# Tuning a minibinder against a fungal CBM1 protein

A tryptophan lies on one strand of this target, a CBM1 domain-containing protein from Pezizomycotina fungi, with a second tryptophan and several acidic side chains nearby. Across this patch sits a 63-residue minibinder, made of two helices joined by a loop.

The target sequence: MVHIQSSIFSGLLLATVASTSLIPSFPTRLIKRADTWGGSVSLGPTKSTIINAVTTIIPGPAPPTQNGELFLWPGMSNGTGDLVQTTLESWPSNSWCGAAAGQWCVRASVFGSFGQLDGSPGIVSGGDQVRIEYNLQSDQNTWLQTVTNAITGQQLSTYSHASGPYMRGYGTGTECDDSCTGTIAAQSYLNTVITLASADTTFGNTIASAGGATYSGLTSSQGGKVWSIASINIPAMIKTSTTTTKTTTKTTTTSTKTTTTASVKTTTTSAKTTATTTKSGNGCTASQYAQCGGIGYTGCTSCASPYTCKYSNDYYSQCL

The starting binder: MKERRERRREEFRQLLRRQKRMGIIMGENMTDDELLAFIRFNLSELDAFEKSIEEEIAEEEEE

Folding the sequences together gives this model.
């Protein structure tokens, strides 16, 4: 029978002495082991409020097997309240939504103090165009999520929830929970349009990207009341090296066609190293519905047979 | 006690997921150290504290 007197005090002293060795390691290691995060693009906070947001996500295939949970989502919040976030989901089994291996379950979803609340699920295959719209209703309090297949017009999911009017930030997430497994394929968001209650000419200055994500075609209209991003491209998930980079402003056009008389050769090593991994032997083809072109796009431009690269907008073409 | 510790660990994971999602959406991230300072007495501090005490006692008895 151990008499642990002053155990709180002893623990406190041990925590301070052992904090150089135990406490930082224990909680931090548990947190890092549990979840990992892929690339993202965000816009916000606005000085106004968001009243509508719409985008079309084109995912790769879901991992055919899964040991944890994987979520792809565009989301918005006021910074302290609910997260309005439709999710494409990969679970250890997706049969609960009728999906086969390699398919996603998609749900309109809200995360808050109550946990997660979801609409009925739909099924998404890699390369599908999934249109996601968040709309503040006329009561200025309820948000309607509408999720549709942009090609067929089929509704995949919907949900309404009273999350309030003061949405200020919008961002994409690739969220690998509970040591999720499998290859997390690259994904694109097309024609993202965010409408504000009032003009905010500085909203575009808040754009940020992380984890190798890129964007193209950031513009505004209606005096800064409407903000558009033509393309967001999220790379396949890279597990260990995450570098957060804030990127402001629109695409810098360096498409200056400089005549390269000077193949003089001073190299920055970092640029040079990538040149040796050429794809000249090229087995690179884009699958059905995948991006195959557009201003700022640097991936595969050839489509797998029988598909062809079809123009959609200046920043996006896809295999159809 | 095991069930209570597991439930508290799950609640802590949920809190961290919420904070990380919010950081992505709002363009801000909370570091793990900032979050740990917040939860020192409320989430998992008691388990770490109890474990540290048990280890200290075991080392003393090894003498």
């Amino acid at each position: 029978m151990v008499h642990i007197q002053s155990s709180i005090f002893s623990g406190l002293l041990l925590a301070t002495v052992a904090s150089t060795s135990l406490i930082p390691s224990f909680p931090t290691r548990l947190i890092k082991r549990a979840d990992t995060w892929g690339g993202s693009v965000s816009l916000g906070p606005t000085k106004s409020t968001i009243i509508n947001a719409v985008t079309t996500i084109i995912p790769g295939p879901a991992p055919p097997t899964q040991n944890g949970e994987l979520f792809l989502w565009p989301g918005m919040s006021n910074g302290t309240g609910d997260l309005v976030q439709t999710t494409l989901e990969s679970w250890p089994s997706n049969s609960w939504c009728g999906a086969a291996a390699g398919q996603w379950c998609v749900r309109a979803s809200v995360f808050g103090s109550f946990g997660q609340l979801d609409g009925s699920p739909g099924i998404v295959s890699g390369g599908d165009q999934v249109r996601i719209e968040y709309n503040l209703q006329s009561d200025q309090n309820t948000w309607l999520q509408t999720v549709t297949n942009a090609i067929t017009g089929q509704q995949l999911s919907t949900y309404s929830h009273a999350s309030g009017p003061y949405m200020r930030g919008y961002g994409t997430g690739t969220e690998c929970d509970d040591s999720c497994t499998g290859t997390i394929a690259a994904q694109s968001y097309l024609n993202t349009v965010i409408t504000l209650a009032s003009a905010d000419t500085t909203f575009g200055n808040t754009i940020a990207s992380a984890g190798g994500a890129t964007y193209s075609g950031l513009t505004s209209s209606q005096g800064g009341k409407v903000w558009s991003i033509a393309s967001i491209n999220i790379p396949a998930m890279i597990k260990t090296s995450t570098t957060t980079t804030k990127t402001t402003t629109k695409t810098t056009t360096t498409s200056t066609k400089t005549t390269t008389t000077a193949s003089v050769k001073t190299t920055t090593t970092s640029a040079k190293t990538t040149a040796t991994t050429t794809k000249s032997g090229n087995g690179c083809t884009a699958s059905q519905y995948a991006q195959c072109g557009g201003i700022g796009y640097t991936g595969c431009t050839s489509c797998a047979s029988p598909y062809t690269c079809k123009y959609s907008n200046d920043y996006y073409s896809q295999c159809l | 006690m095991k069930e209570r510790r597991e439930r508290r660990r799950e609640e802590f994971r949920q809190l961290l997921r919420r904070q990380k999602r919010m950081g992505i959406i709002m363009g801000e991230n909370m570091t793990d150290d900032e979050l740990l300072a917040f939860i020192r007495f409320n989430l998992s501090e008691l388990d770490a504290f109890e474990k540290s005490i048990e280890e200290e006692i075991a080392e003393e008895e090894e003498e």

The two tryptophans are the target's Trp73 and Trp37. Each step makes one substitution in the template, meaning the best binder so far, and is compared with it. All structures and binding effects here come from computer models and their evaluation, not from measurement.

## 1. What does Arg17 to Gln do?

This substitution is expected to reduce affinity. Arg17, on the binder's first helix, forms salt bridges with the target's Asp35, Asp177 and Asp178. With glutamine there, the model cannot place the binder reliably. Glutamine is polar but uncharged, so the likely cost is the lost pairing with this acidic cluster. The starting binder remains the template.

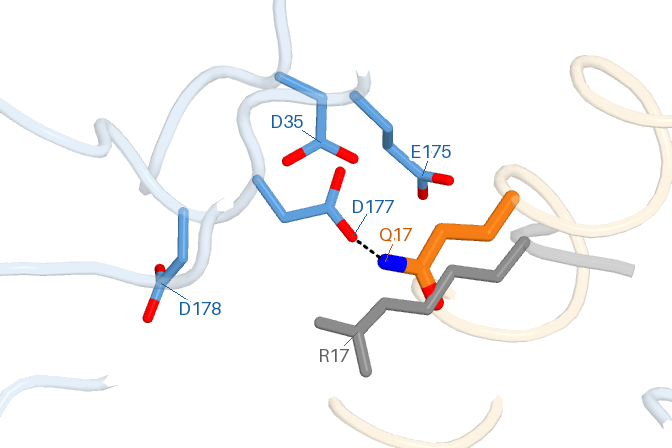
Arg17 to Gln near the target's Asp35, Asp177 and Asp178, with the old side chain gray, the new one orange and target residues blue. These views use one predicted model apiece and draw its polar contacts as dashes; a bond that most other predictions lack is treated as absent in the text.

## 2. How does Ile53 to Val fare?

The change is predicted to be harmless, though no improvement. Ile53, on the second helix, has no lasting contact with the target. The binder repositions and the smaller valine meets the target's Leu30, but this hydrophobic contact seems to add little. The template keeps isoleucine.

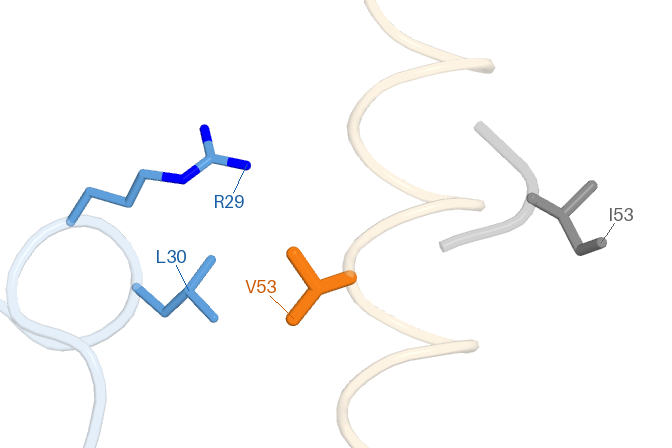
Ile53 to Val by the target's Arg29 and Leu30, with the old binder overlaid on the new pose.

## 3. What comes of Glu10 to Lys?

The variant is expected to be a stronger binder, and it becomes the template. Neither side chain at this first-helix position holds a contact with the target, but the binder settles differently. Its Gln14 now meets the target's Phe111, Arg18 reaches Gly112, and Arg21 hydrogen-bonds to Gln85. Meanwhile, the binder's Met22 leaves the target's Ser77, and Ile25 leaves Leu83.

Reversing a charge may suit the helix that faces the acidic cluster, or the benefit may come from the new seating. The contacts do not settle which.

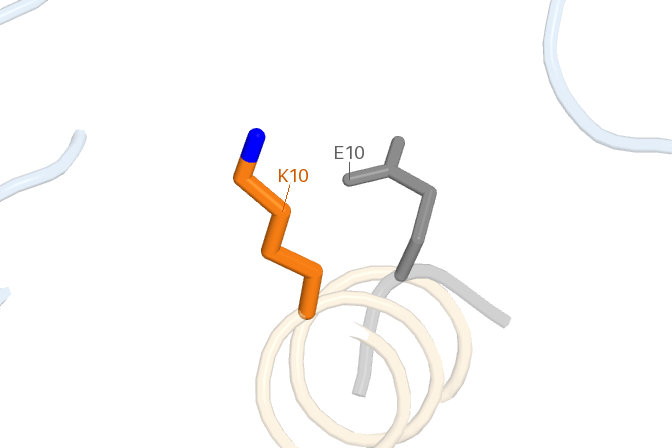
Glu10 to Lys, with the old binder overlaid on the new pose and no target residue close enough to draw.

## 4. Where does Arg17 to Ser lead?

Serine here is predicted to be harmful, so arginine stays. The salt bridges to the target's Asp35, Asp177 and Asp178 disappear, and in an altered pose the serine hydrogen-bonds to the target's Glu175. A short, neutral side chain apparently cannot replace a long, positive one among these carboxylates, even when it finds a partner.

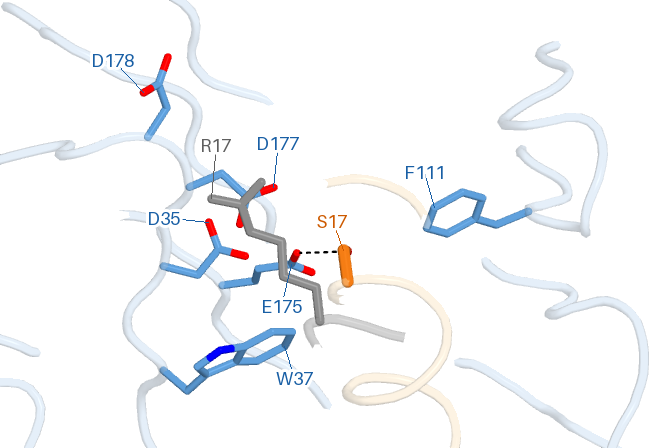
Arg17 to Ser among the target's Asp35, Glu175, Asp177 and Asp178.

## 5. Does Glu28 to Gln make a difference?

No real change in affinity is expected. Position 28 lies in the binder's loop, and although the binder moves, neither glutamate nor glutamine engages the target consistently. The two are nearly the same shape, so the negative charge alone seems to matter little. The template is unchanged.

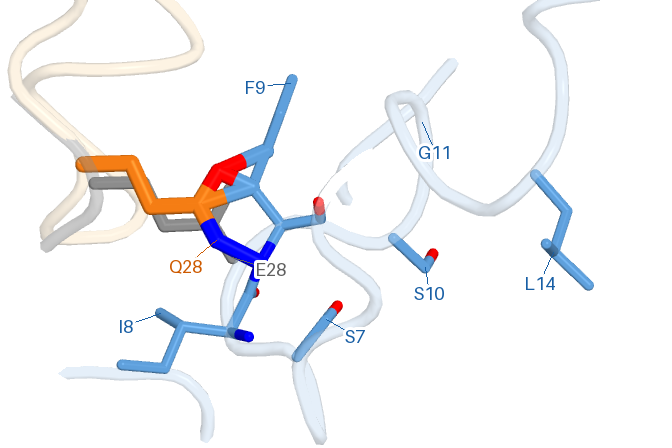
Glu28 to Gln near the target's Ile8, Phe9 and Ser10.

## 6. What does Arg17 to Gln do with Lys10 present?

This time the variant is expected to be a much weaker binder, and it is dropped. Arg17 again gives up its salt bridges to the target's Asp35, Asp177 and Asp178, and again no trustworthy pose emerges. The binder's Lys10 does not compensate, which suggests that the positive charge has to sit where it can reach the aspartates.

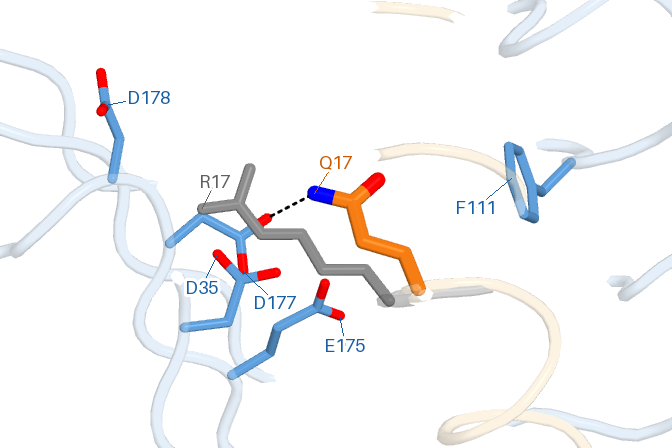
Arg17 to Gln in the Lys10 binder, near the target's Asp35, Asp177 and Asp178.

## 7. What follows from Glu50 to Ser?

Predicted affinity stays about level. Glu50, on the second helix, rests against the target's Phe26, and serine loses that contact. As the binder readjusts, its Glu54 takes up Phe26 and its Glu28 meets the target's Phe9. These contacts look interchangeable, and the substitution is not kept.

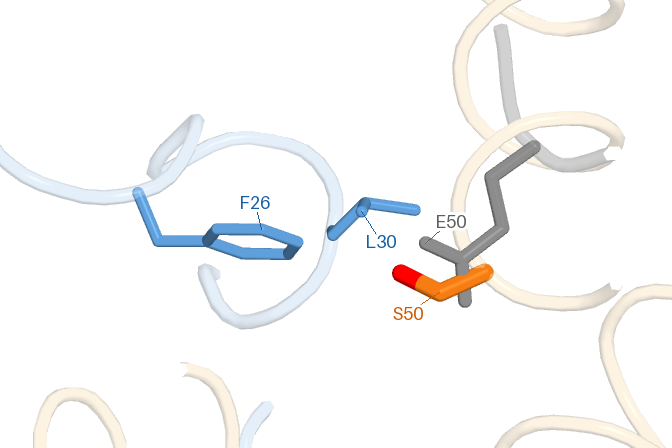
Glu50 to Ser by the target's Phe26 and Leu30, with the old binder overlaid on the new pose.

## 8. How about Leu46 to Tyr?

The substitution is predicted to be neutral. Leu46, on the second helix, only grazes the target's Ile23, and the larger tyrosine finds no regular partner. The binder moves and its Gln14 comes off the target's Phe111, with no evident penalty. Leucine stays in the template.

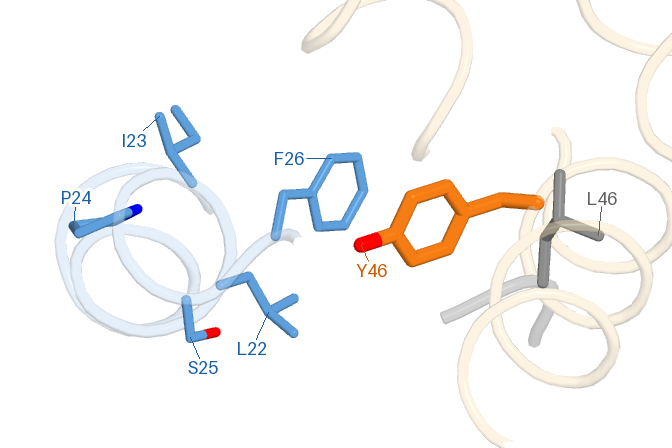
Leu46 to Tyr near the target's Leu22, Ile23 and Phe26.

## 9. What happens with Arg21 to Phe?

Phenylalanine is expected to reduce affinity sharply. Arg21, on the first helix, lies against the target's Trp37, Trp73, Leu83 and Phe111, while hydrogen-bonding to Gln85 and forming a salt bridge with Glu175. Without it, the model finds no dependable placement for the binder.

An aromatic ring might seem a natural fit among aromatic neighbors. Arginine, however, offers a flexible hydrocarbon stem and a flat, charged tip that can both stack on rings and donate hydrogen bonds. Phenylalanine supplies only the nonpolar part, which probably explains the loss. The template keeps Arg21.

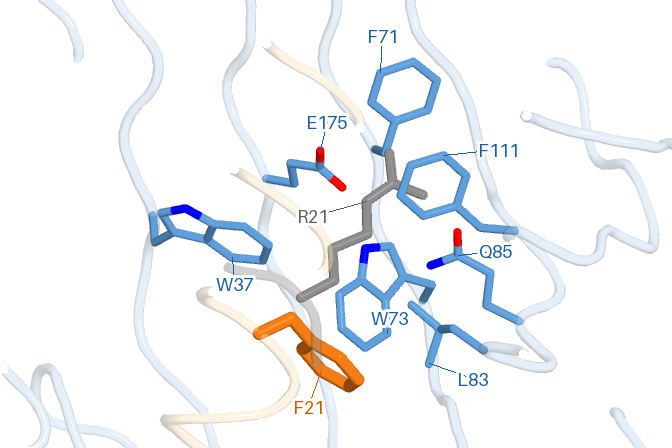
Arg21 to Phe amid the target's Trp37, Trp73, Gln85, Phe111 and Glu175.

## 10. What is the effect of Glu28 to Pro?

Proline is expected to enhance affinity greatly, and this variant becomes the template. Where the loop's glutamate had no fixed partner, proline sits against the target's Ala208. In the new pose, the binder's Asn29 rests on the target's Thr206 and hydrogen-bonds to its backbone. The binder's Arg18 trades a backbone hydrogen bond with Gly81 for one with Gly112, and Met22 lets go of the target's Thr80.

Since glutamine at this position made little difference, removing the charge is unlikely to be the explanation. More plausibly, proline's ring restricts the loop to a shape that presents both itself and Asn29 to the target.

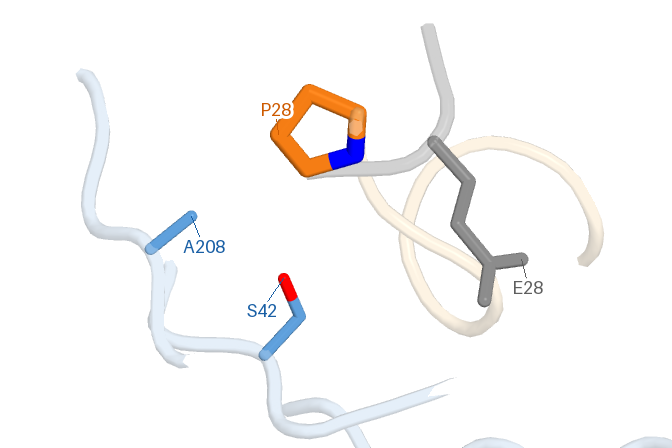
Glu28 to Pro by the target's Ser42 and Ala208, with the old binder overlaid on the new pose.

## 11. Does Met22 to Ile change anything?

The variant is expected to bind about as well as the template, and is not adopted. Met22, on the first helix, touches the target's Gly79 and Leu83, whereas the branched isoleucine touches Ser77 and Gly79. As the binder adjusts, its Ile25 moves from Ser77 to Leu83, and its Arg18 leaves Leu83 and switches backbone partners. Neighboring side chains appear to share out much the same surface.

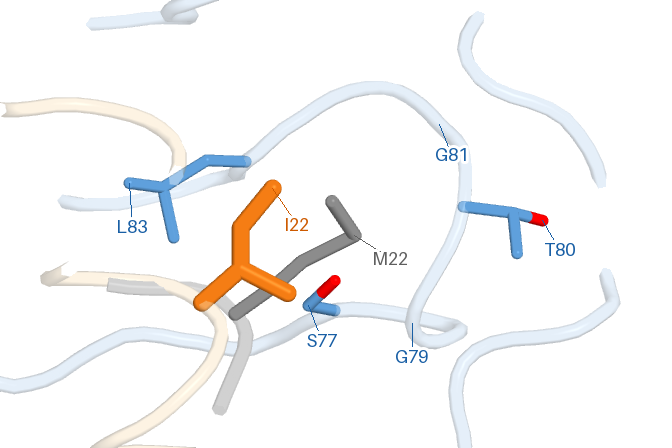
Met22 to Ile near the target's Ser77, Gly79 and Leu83.

## 12. How does Asn29 to Ala turn out?

This loop substitution is predicted to be very harmful, so Asn29 stays. Alanine still touches the target's Thr206, but its methyl group cannot make asparagine's hydrogen bond to the backbone. That bond is the likeliest cause of the drop.

The rest of the binder moves too. Its Arg18 leaves the target's Leu83 and Gly112 for the backbone of Thr80 and Gly81, Gln14 loses Phe111, and Met22 gains Ser77.

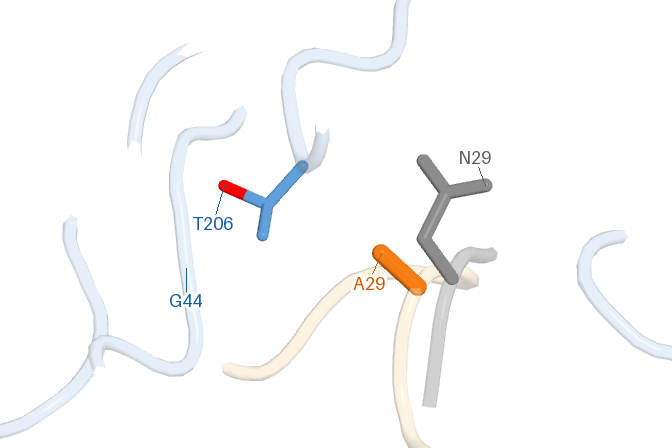
Asn29 to Ala by the target's Gly44 and Thr206, with the old binder overlaid on the new pose.

## 13. What does Phe41 to Tyr bring?

Affinity is predicted to be essentially unchanged. Phe41, on the second helix, leans on the target's Thr80. Tyrosine keeps that contact, reaches the target's Tyr316 and hydrogen-bonds to the backbone of Gly81, as the binder's Arg18 now does too. A new hydrogen bond may do little more than replace one with water. The template retains phenylalanine.

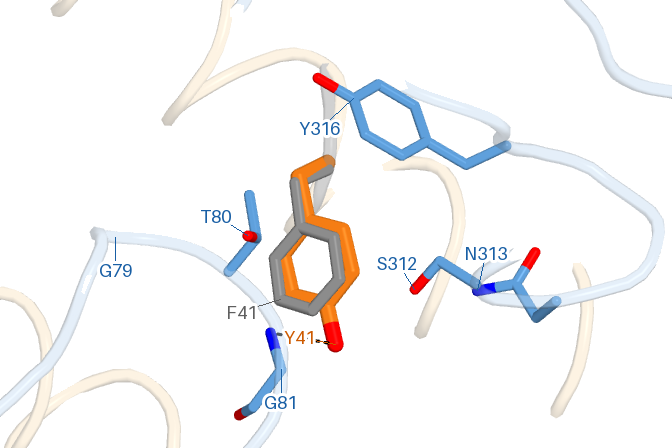
Phe41 to Tyr near the target's Thr80, Gly81 and Tyr316, with the old binder overlaid on the new pose.

## 14. And Ile25 to Val?

Valine is predicted to be harmless but no better, so isoleucine stays. Ile25, on the first helix, covers the target's Trp73, Gly75, Met76, Ser77, Gly169 and Tyr170. Valine, one carbon smaller, loses Gly75 and meets Tyr170 through a backbone-to-backbone hydrogen bond, while keeping the rest. Either branched hydrophobic side chain seems to fit.

The binder's Gln14, Arg18 and Met22 change partners just as in step 12, here without a predicted cost. That strengthens the case that Asn29's own hydrogen bond was what mattered there.

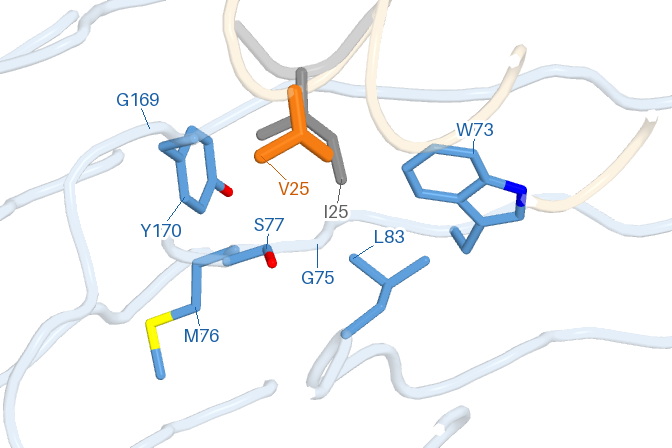
Ile25 to Val by the target's Trp73, Gly75 and Tyr170, with the old binder overlaid on the new pose.

## 15. What results from Ser44 to Gly?

The expected effect on affinity is negligible. Ser44, on the second helix, makes no persistent contact, and glycine just brushes the target's Asn313 and Tyr315. The binder's Glu45 gains a hydrogen bond to Asn313, while its Arg18 switches from Gly112 to Gly81. These light contacts seem to count for little, and the template stands.

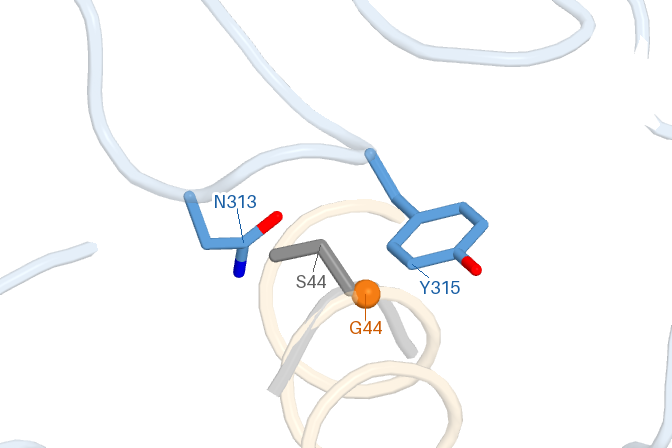
Ser44 to Gly near the target's Asn313 and Tyr315, with the old binder overlaid on the new pose.

## 16. What about Met22 to Gly?

This substitution is also predicted to be neutral, and is not carried forward. Methionine's contacts with the target's Gly79 and Leu83 shrink to a faint touch on Leu83 as the binder resettles. With both isoleucine and glycine tolerated, position 22 appears to contribute little despite lying in the interface.

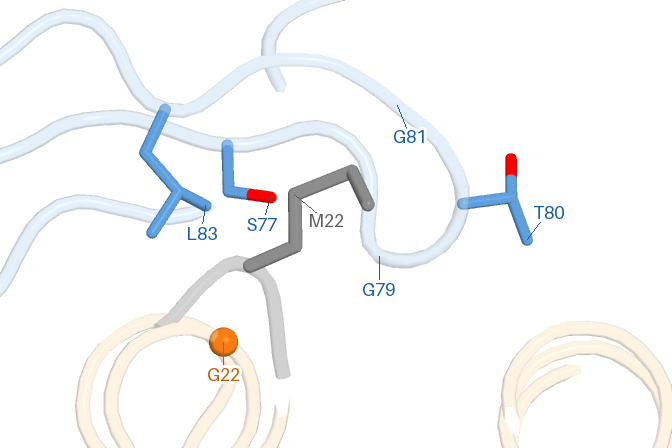
Met22 to Gly near the target's Gly79 and Leu83.

## 17. How does Leu43 to Val compare?

The variant is expected to be neither a stronger nor a weaker binder. Neither side chain at this second-helix position stays in contact with the target, which may be why size matters little. The binder moves and its Arg18 picks up a hydrogen bond to the backbone of the target's Gly81. The template keeps leucine.

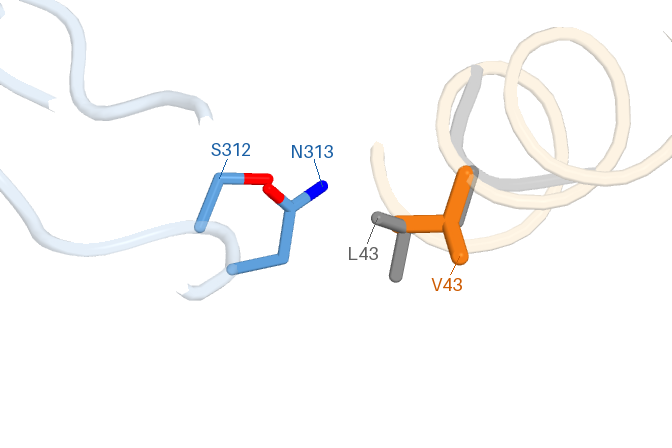
Leu43 to Val near the target's Ser312 and Asn313, with the old binder overlaid on the new pose.

## What this target wants

The best design carries Glu10 to Lys and Glu28 to Pro. It is expected to be a much stronger binder than the starting design, and its interface is modelled with confidence.

Its sequence: MKERRERRRKEFRQLLRRQKRMGIIMGPNMTDDELLAFIRFNLSELDAFEKSIEEEIAEEEEE

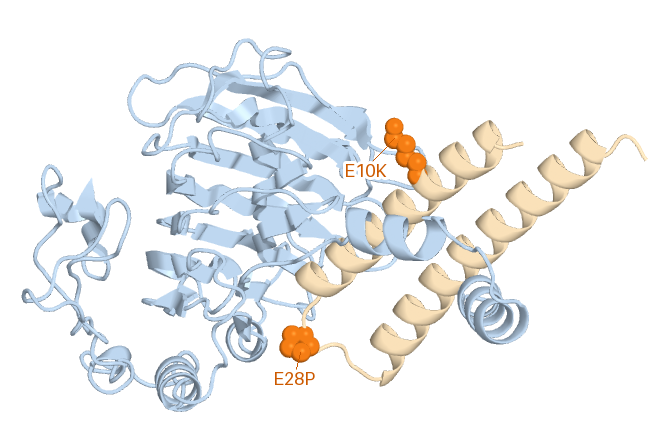
The final complex, with the target pale blue, the binder pale orange and the side chains that differ from the start as orange spheres.

The predictions favor two arginines on the binder's first helix: Arg17 for the target's Asp35, Asp177 and Asp178, and Arg21 for the mixed aromatic and polar pocket around Trp37, Trp73 and Glu175. Beside them, binder position 25 suits a branched hydrophobic residue against the target's Trp73, with isoleucine or valine serving. Lysine is preferred to glutamate at binder position 10, though it makes no direct contact.

In the binder's loop, the predictions favor proline at 28 against the target's Ala208, followed by asparagine at 29 to hydrogen-bond with the backbone of Thr206. Binder position 22 and the tested second-helix positions are tolerant, and added contacts there bring no predicted gain. The changes to avoid are those that remove a well-matched polar group: a neutral residue at 17, a purely nonpolar ring at 21, or a side chain at 29 that cannot hydrogen-bond.